Interviewer: The target is a DNA-binding NtrC family response regulator from Pseudomonadaceae.

Target sequence: MNQASSPLGSYRPLLLLVEDEPLLRELATEALEALVDLQVIAVSTADAALNYLEQNGARIDVLFTDVRMPGRLDGEALAQLVAQRWPHIPVILTSGDRLAVPRGAGRTRFMPKPWHIDDMANCVNEALGQSRVA

Starting nanobody: QVQLAESGGGLVQPGGSLRLSCSASGGSSTLLYQGWYRQAPGKQRELVASIRVFRPGRTNYADSVKGRFTISRDNVEKRVYLEMNNLKPEDTAVYYCNAQDLSSEYWGQGTQVTVSS

Predicted complex (target, then binder):
Amino acid sequence: MNQASSPLGSYRPLLLLVEDEPLLRELATEALEALVDLQVIAVSTADAALNYLEQNGARIDVLFTDVRMPGRLDGEALAQLVAQRWPHIPVILTSGDRLAVPRGAGRTRFMPKPWHIDDMANCVNEALGQSRVA
Amino acid sequence: QVQLAESGGGLVQPGGSLRLSCSASGGSSTLLYQGWYRQAPGKQRELVASIRVFRPGRTNYADSVKGRFTISRDNVEKRVYLEMNNLKPEDTAVYYCNAQDLSSEYWGQGTQVTVSS
């Protein structure tokens, strides 16, 4: 009886997506799962993302969030908390309102709007590669 | 920039059929959502049918057209169709092709469908 591999050997990466617009959240989820070999957990607010991270943070491989959204936390604040509390998680911040200067140390990167889903998928793949190197 | 062009509109008698087509051109447009909307004189623009590019089995229809209209997409030509059967005078409207990627929403110029005897 040999164990073929640990549970991590059959592992698919897990992306936490924070997007407040319901249709965009669904469209991004569908496209990312089709274009990148990963599983998406999608939430509508940074507050919900933080709750998810508190229960599941060790299993999250990448966080993708808009900088600005309704709620108590915005995406920038979320990224700072993640850099502090879950430093293994690369964070991709997006913004369409204005250029944002990265404020957190660690693995936070910024992807300015407008962009194609292909750009998003490429950014996610790059972040996953950096995650494995560390 | 994505450009959308509709075709297939026209005049048809009640009970007749039409097939609308929408092509997308321009830019490197990986679209995620395509659909048809319509606007009759004096009414608001309303969704008729939509399709998810990455989940094509997930279609949506207005209640008023269920069972009569069918949306489909040719992934190779990146063209969306609306098959309209058993047409009624209340289907008379300008029909607009719509598409979305994550950052932008695109609209065609519209094609007139008129159902009258």
């Amino acid at each position: 009886m040999n164990q073929a591999s640990s549970p991590l050997g059959s592992y698919r990466p897990l992306l936490l997506l924070v997007e407040d617009e319901p249709l965009l959240r669904e469209l991004a989820t569908e496209a990312l799962e089709a274009l990148v070999d990963l599983q998406v957990i999608a939430v509508s607010t940074a507050d919900a993302a933080l709750n998810y991270l508190e229960q599941n943070g060790a299993r999250i491989d990448v966080l993708f969030t808009d900088v600005r959204m309704p709620g108590r936390l915005d995406g920038e604040a979320l990224a700072q908390l993640v850099a502090q509390r879950w430093p293994h998680i690369p964070v991709i911040l997006t913004s369409g309102d204005r250029l944002a200067v990265p404020r957190g140390a660690g693995r936070t990167r910024f992807m300015p709007k407008p962009w194609h889903i292909d750009d998003m998928a490429n950014c996610v793949n790059e972040a996953l590669g950096q995650s494995r190197v560390a | 920039q994505v450009q959308l062009a509709e075709s297939g509109g026209g005049l048809v008698q009640p009970g007749g059929s039409l097939r609308l087509s929408c092509s997308a051109s321009g830019g490197s447009s990986t679209l995620l959502y395509q659909g048809w909307y319509r606007q009759a004189p004096g009414k608001q623009r309303e969704l008729v049918a939509s399709i998810r590019v990455f989940r094509p089995g997930r279609t949506n229809y207005a209640d008023s057209v269920k069972g009569r209209f069918t949306i489909s997409r040719d992934n190779v030509e990146k063209r969306v169709y609306l098959e309209m059967n058993n047409l009624k005078p209340e289907d008379t409207a300008v029909y607009y092709c719509n598409a979305q990627d994550l950052s932008s929403e695109y609209w065609g110029q519209g094609t007139q469908v008129t159902v009258s005897s």

Designer: All structures and binding outcomes here are predictions, untested by experiment.

Interviewer: Numbering sequentially along each chain, the first mutant changes the nanobody's T to D at position 30 and R to H at position 52. How does it fare?

Designer: It is a poorer predicted binder. Originally, T30 in CDR1 touches target I117 and hydrogen-bonds to D118, while R52 in CDR2 forms salt bridges with target E26 and E30. The mutant has no reliable pose, and neither change can be singled out.

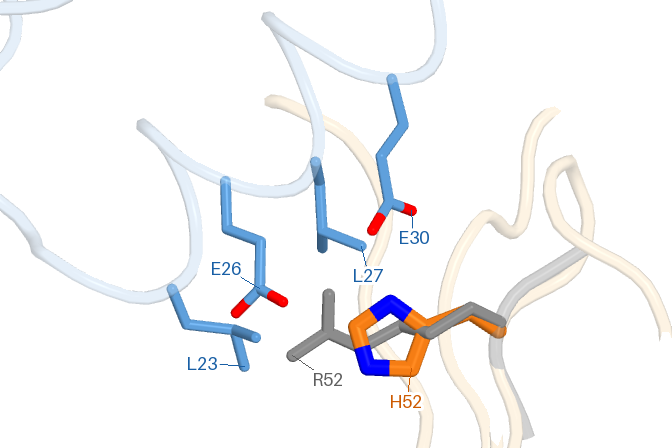
R to H at position 52 near target E26, L27 and E30, with the old side chain gray, the new orange and target residues blue. In every panel, a dashed line is a polar contact in that particular model; the discussion ignores those that don't recur across predictions.

Interviewer: What about L to M at position 32, in CDR1?

Designer: That ranks lower. Methionine touches target L27 and I117 as leucine does, but the nanobody's T30 loses its hydrogen bond to D118. Branched leucine may fit this hydrophobic spot better than a flexible chain.

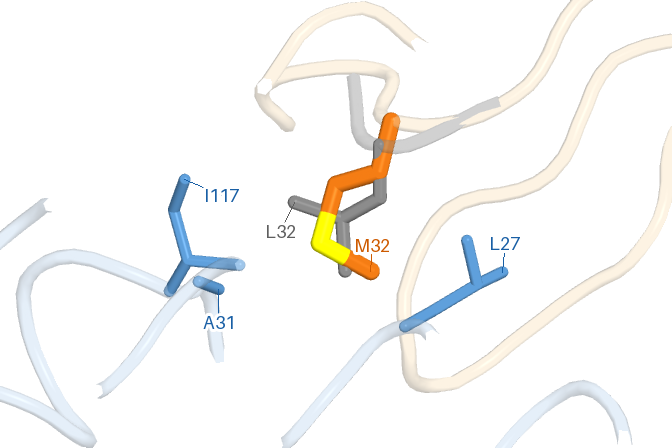
L to M at position 32, with target L27, A31 and I117.

Interviewer: And F to W at position 54, in CDR2?

Designer: It is predicted to bind far worse. Phenylalanine rests against E30, A31, A34 and L35 on a target helix. Tryptophan yields no dependable pose, perhaps because its larger ring does not fit there.

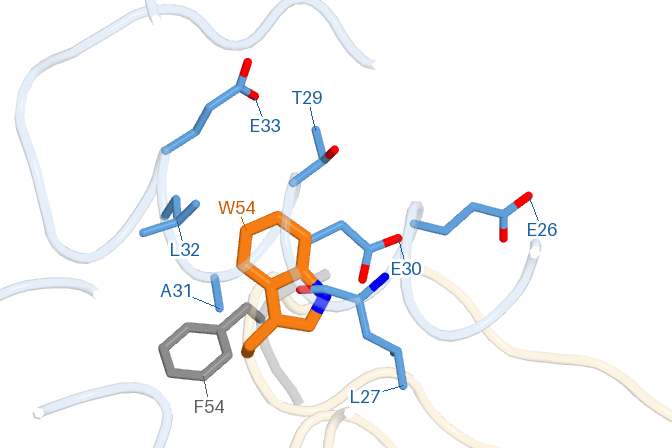
F to W at position 54, laid onto the earlier pose, with target E30 and A31.

Interviewer: Suppose R to H at position 52 comes alone?

Designer: The mutant is far inferior by the score, with no trustworthy pose. Shorter, mostly neutral histidine is unlikely to reproduce arginine's salt bridges to target E26 and E30, and this version of the nanobody may depend on them.

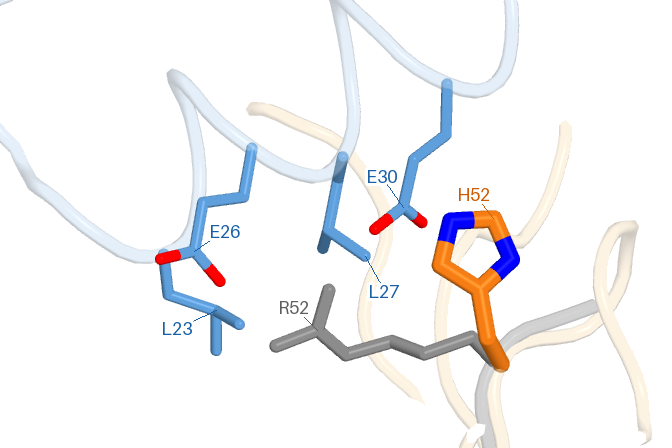
R to H at position 52, laid onto the earlier pose, with target E26, L27 and E30.

Interviewer: And T to D at position 30 alone?

Designer: It is far less likely to bind, by the model, and again the pose is uncertain. Threonine hydrogen-bonds to target D118 in this design, so an aspartate in the same arrangement might bring like charges together. The starting sequence remains the working design.

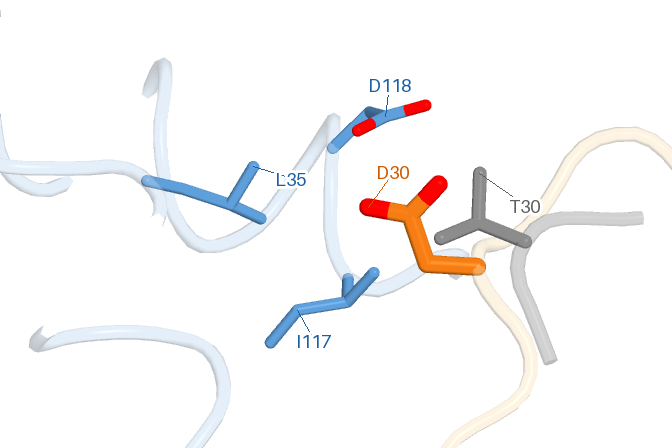
T to D at position 30, laid onto the earlier pose, with target I117 and D118.

Interviewer: What happens with Q to R at position 100, in CDR3?

Designer: This is a better predicted binder, and it becomes the working design. Glutamine only grazes target L23 and L27. Arginine lies against L23 and reaches E21 in a target loop to form a salt bridge. That pairing seems to outweigh what the nanobody loses: T30's hydrogen bond to D118 and L32's contact with I117.

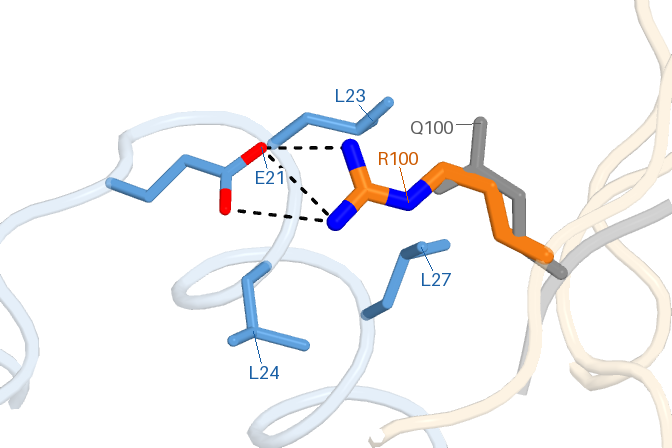
Q to R at position 100, with target E21, L23, L24 and L27.

Interviewer: From there, S to K at position 28, in CDR1?

Designer: It ranks about the same, so it is not kept. Serine hardly reaches target H116, whereas lysine leans on it and adds a backbone hydrogen bond. Meanwhile, the nanobody's R52 loses its packing against target E30. The added contacts bring no clear benefit.

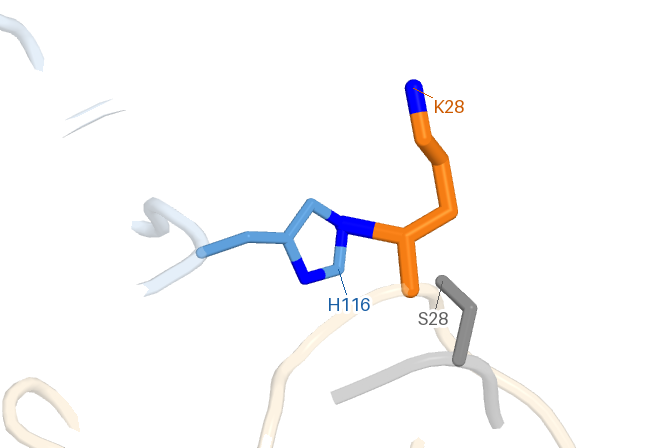
S to K at position 28, with target H116.

Interviewer: How about R to L at position 52 with F to R at position 54?

Designer: The pair is predicted to bind much worse. Leucine touches target E26 and E30 but cannot form salt bridges, and arginine only skims the surface phenylalanine covered. The nanobody's R58 and R100 also lose their salt bridges to target E30 and E21, respectively. Either change could be responsible, or both.

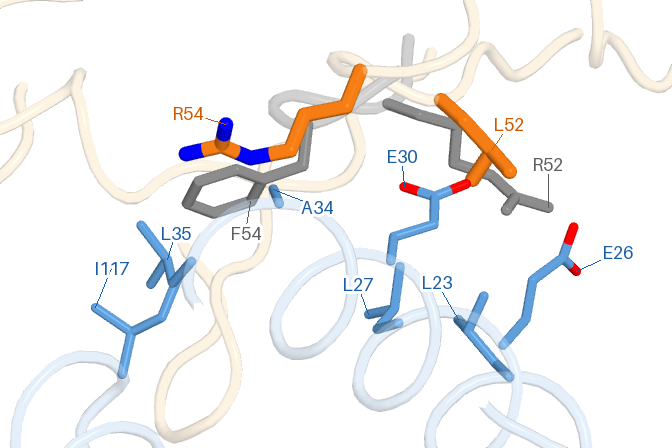
R to L at position 52 and F to R at position 54, with target E26, E30, A34 and L35.

Interviewer: And Y to W at position 33, in CDR1?

Designer: That is inferior by the score. Both rings sit against target L23 and L27, so the contacts do not explain the drop.

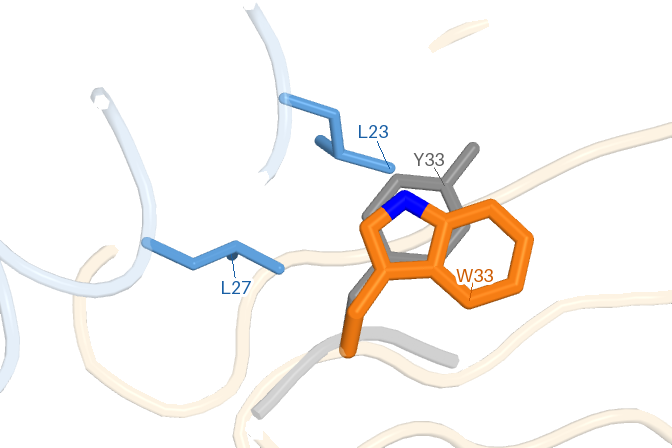
Y to W at position 33, with target L23 and L27.

Interviewer: What does F to K at position 54 do?

Designer: It ranks far lower. Lysine makes no lasting contact with the target, leaving the patch around A31, A34 and L35 without its ring. New contacts from the nanobody's T30, L32 and L102 do not compensate. Taken with the tryptophan result, this suggests the site needs a hydrophobic group of about phenylalanine's size.

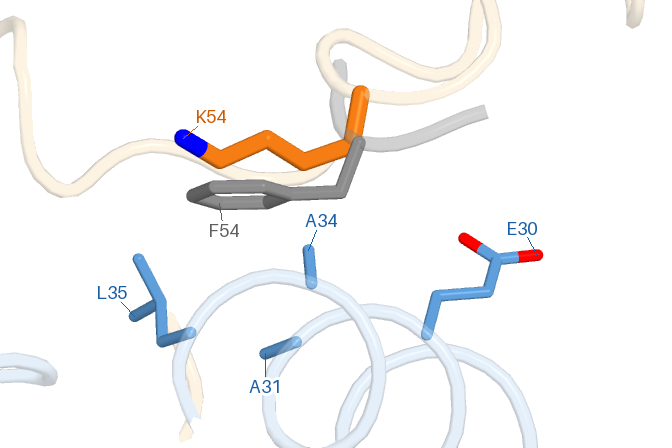
F to K at position 54, with target E30, A31, A34 and L35.

Interviewer: What about T to D at position 30, now with R100 present?

Designer: This mutant is more likely to bind, by the model, and becomes the working design. Threonine here only touches target I117. Aspartate nestles against H116 and hydrogen-bonds both to it and to the backbone of I117. The nanobody's L32 also regains target I117, and L102 picks up L27.

The same change ranks far lower without R100. My inference is that R100 shifts how CDR1 sits, letting aspartate find hydrogen-bond partners instead of confronting target D118.

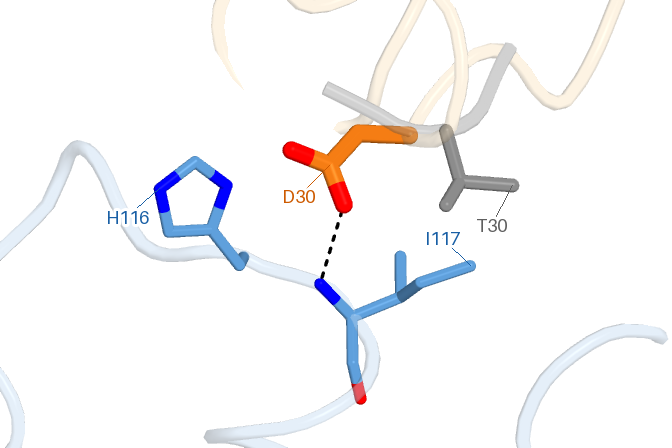
T to D at position 30, with target H116 and I117.

Interviewer: Then S to R at position 29, in CDR1?

Designer: It is level by the score and is not carried forward. Serine just brushes target I117, while arginine forms a salt bridge with D118. That bridge may be too exposed to water to add much.

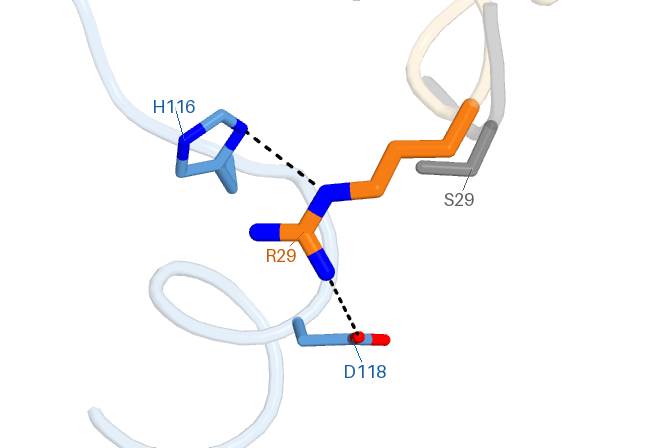
S to R at position 29, with target H116 and D118.

Interviewer: And R to H at position 52, with both D30 and R100 in place?

Designer: It is predicted to bind about as well, and the working design keeps arginine. Histidine gives up the salt bridges but fits against target E26, L27 and E30, hydrogen-bonding to E30. The nanobody's R55 and R58 lose salt bridges too, to target E33 and E30 respectively. Contacts from D30 and R100 plausibly now hold the pose well enough to tolerate this.

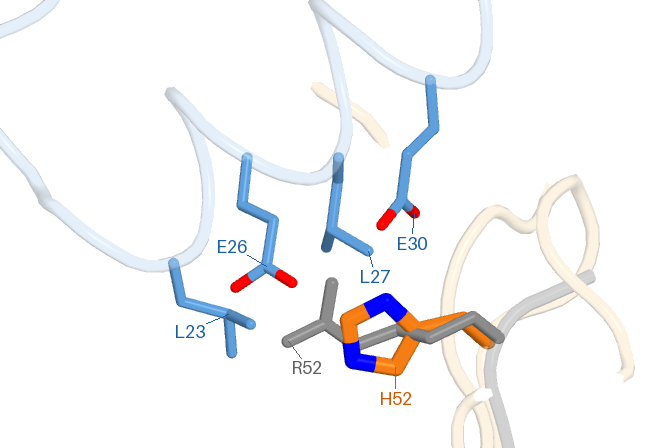
R to H at position 52, with target E26, L27 and E30.

Interviewer: How does L to M at position 32 do in this working design?

Designer: It is a poorer predicted binder here too. Leucine spans target L27, A31 and I117, but methionine keeps only L27, and the nanobody's L102 loses its own contact with L27. Shape again seems to matter, since both side chains are hydrophobic.

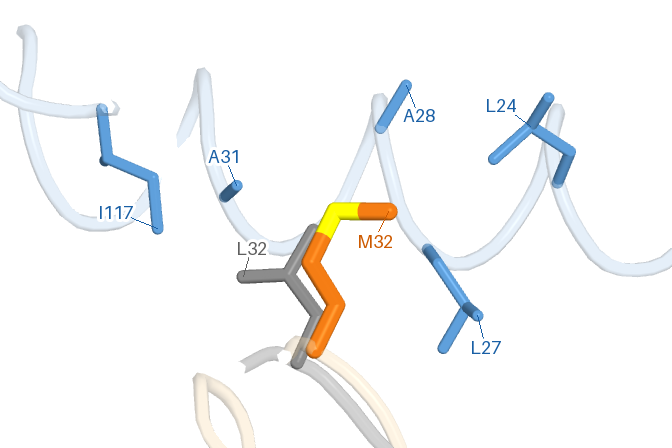
L to M at position 32, with target L27, A31 and I117.

Interviewer: What about R to H at position 52 together with L to Y at position 102, in CDR3?

Designer: The combination is superior by the score, and both changes are kept. Histidine makes the same contacts as before. At position 102, leucine touches target L27, A28 and W115. Tyrosine gives up L27, keeps the others, extends to L24 and K113, and hydrogen-bonds to E19 on a target strand. The nanobody's L32 loses target A31 and I117, and R55 loses its bridge to E33.

Histidine alone leaves this design's ranking about level, so the gain probably comes from tyrosine, whose ring offers more surface and whose hydroxyl can pair with an acid.

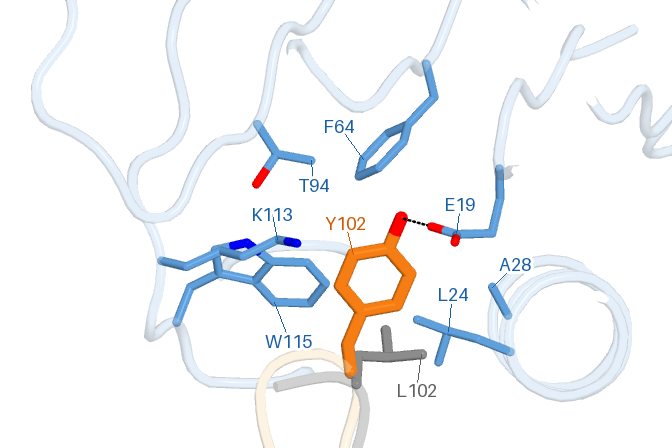
L to Y at position 102, with target E19, L24, A28, K113 and W115.

Interviewer: Which design is best overall?

Designer: That one, with D30, H52, R100 and Y102. It ranks far higher than the start, and its predicted interface is confident.

Final nanobody: QVQLAESGGGLVQPGGSLRLSCSASGGSSDLLYQGWYRQAPGKQRELVASIHVFRPGRTNYADSVKGRFTISRDNVEKRVYLEMNNLKPEDTAVYYCNARDYSSEYWGQGTQVTVSS

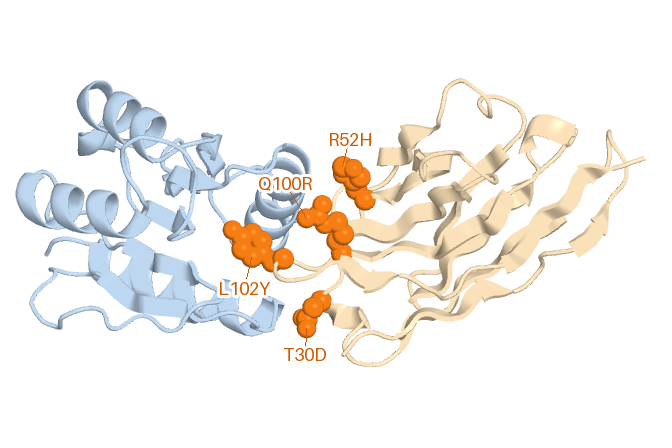
The final complex, with the target pale blue, the nanobody pale orange and side chains that differ from the start as orange spheres.

Interviewer: So what does this target want from a binder?

Designer: The predictions favor well-fitted hydrophobic side chains on its helical face: phenylalanine at nanobody position 54 over target A31, A34 and L35, with leucine at 32 and tyrosine at 33 against L27.

Around that, they favor specific polar pairings: arginine at 100 for target E21, tyrosine at 102 for E19 and the surface by W115, and, once R100 is present, aspartate at 30 for H116 and the I117 backbone. Position 52 faces target E26 and E30 and suits arginine, or histidine once D30 and R100 are in place, while the nanobody's R58 pairs with E26.

They disfavor tryptophan at 33 or 54, a positive charge at 54 and methionine at 32. Positive charges at 28 or 29 add contacts without a predicted gain.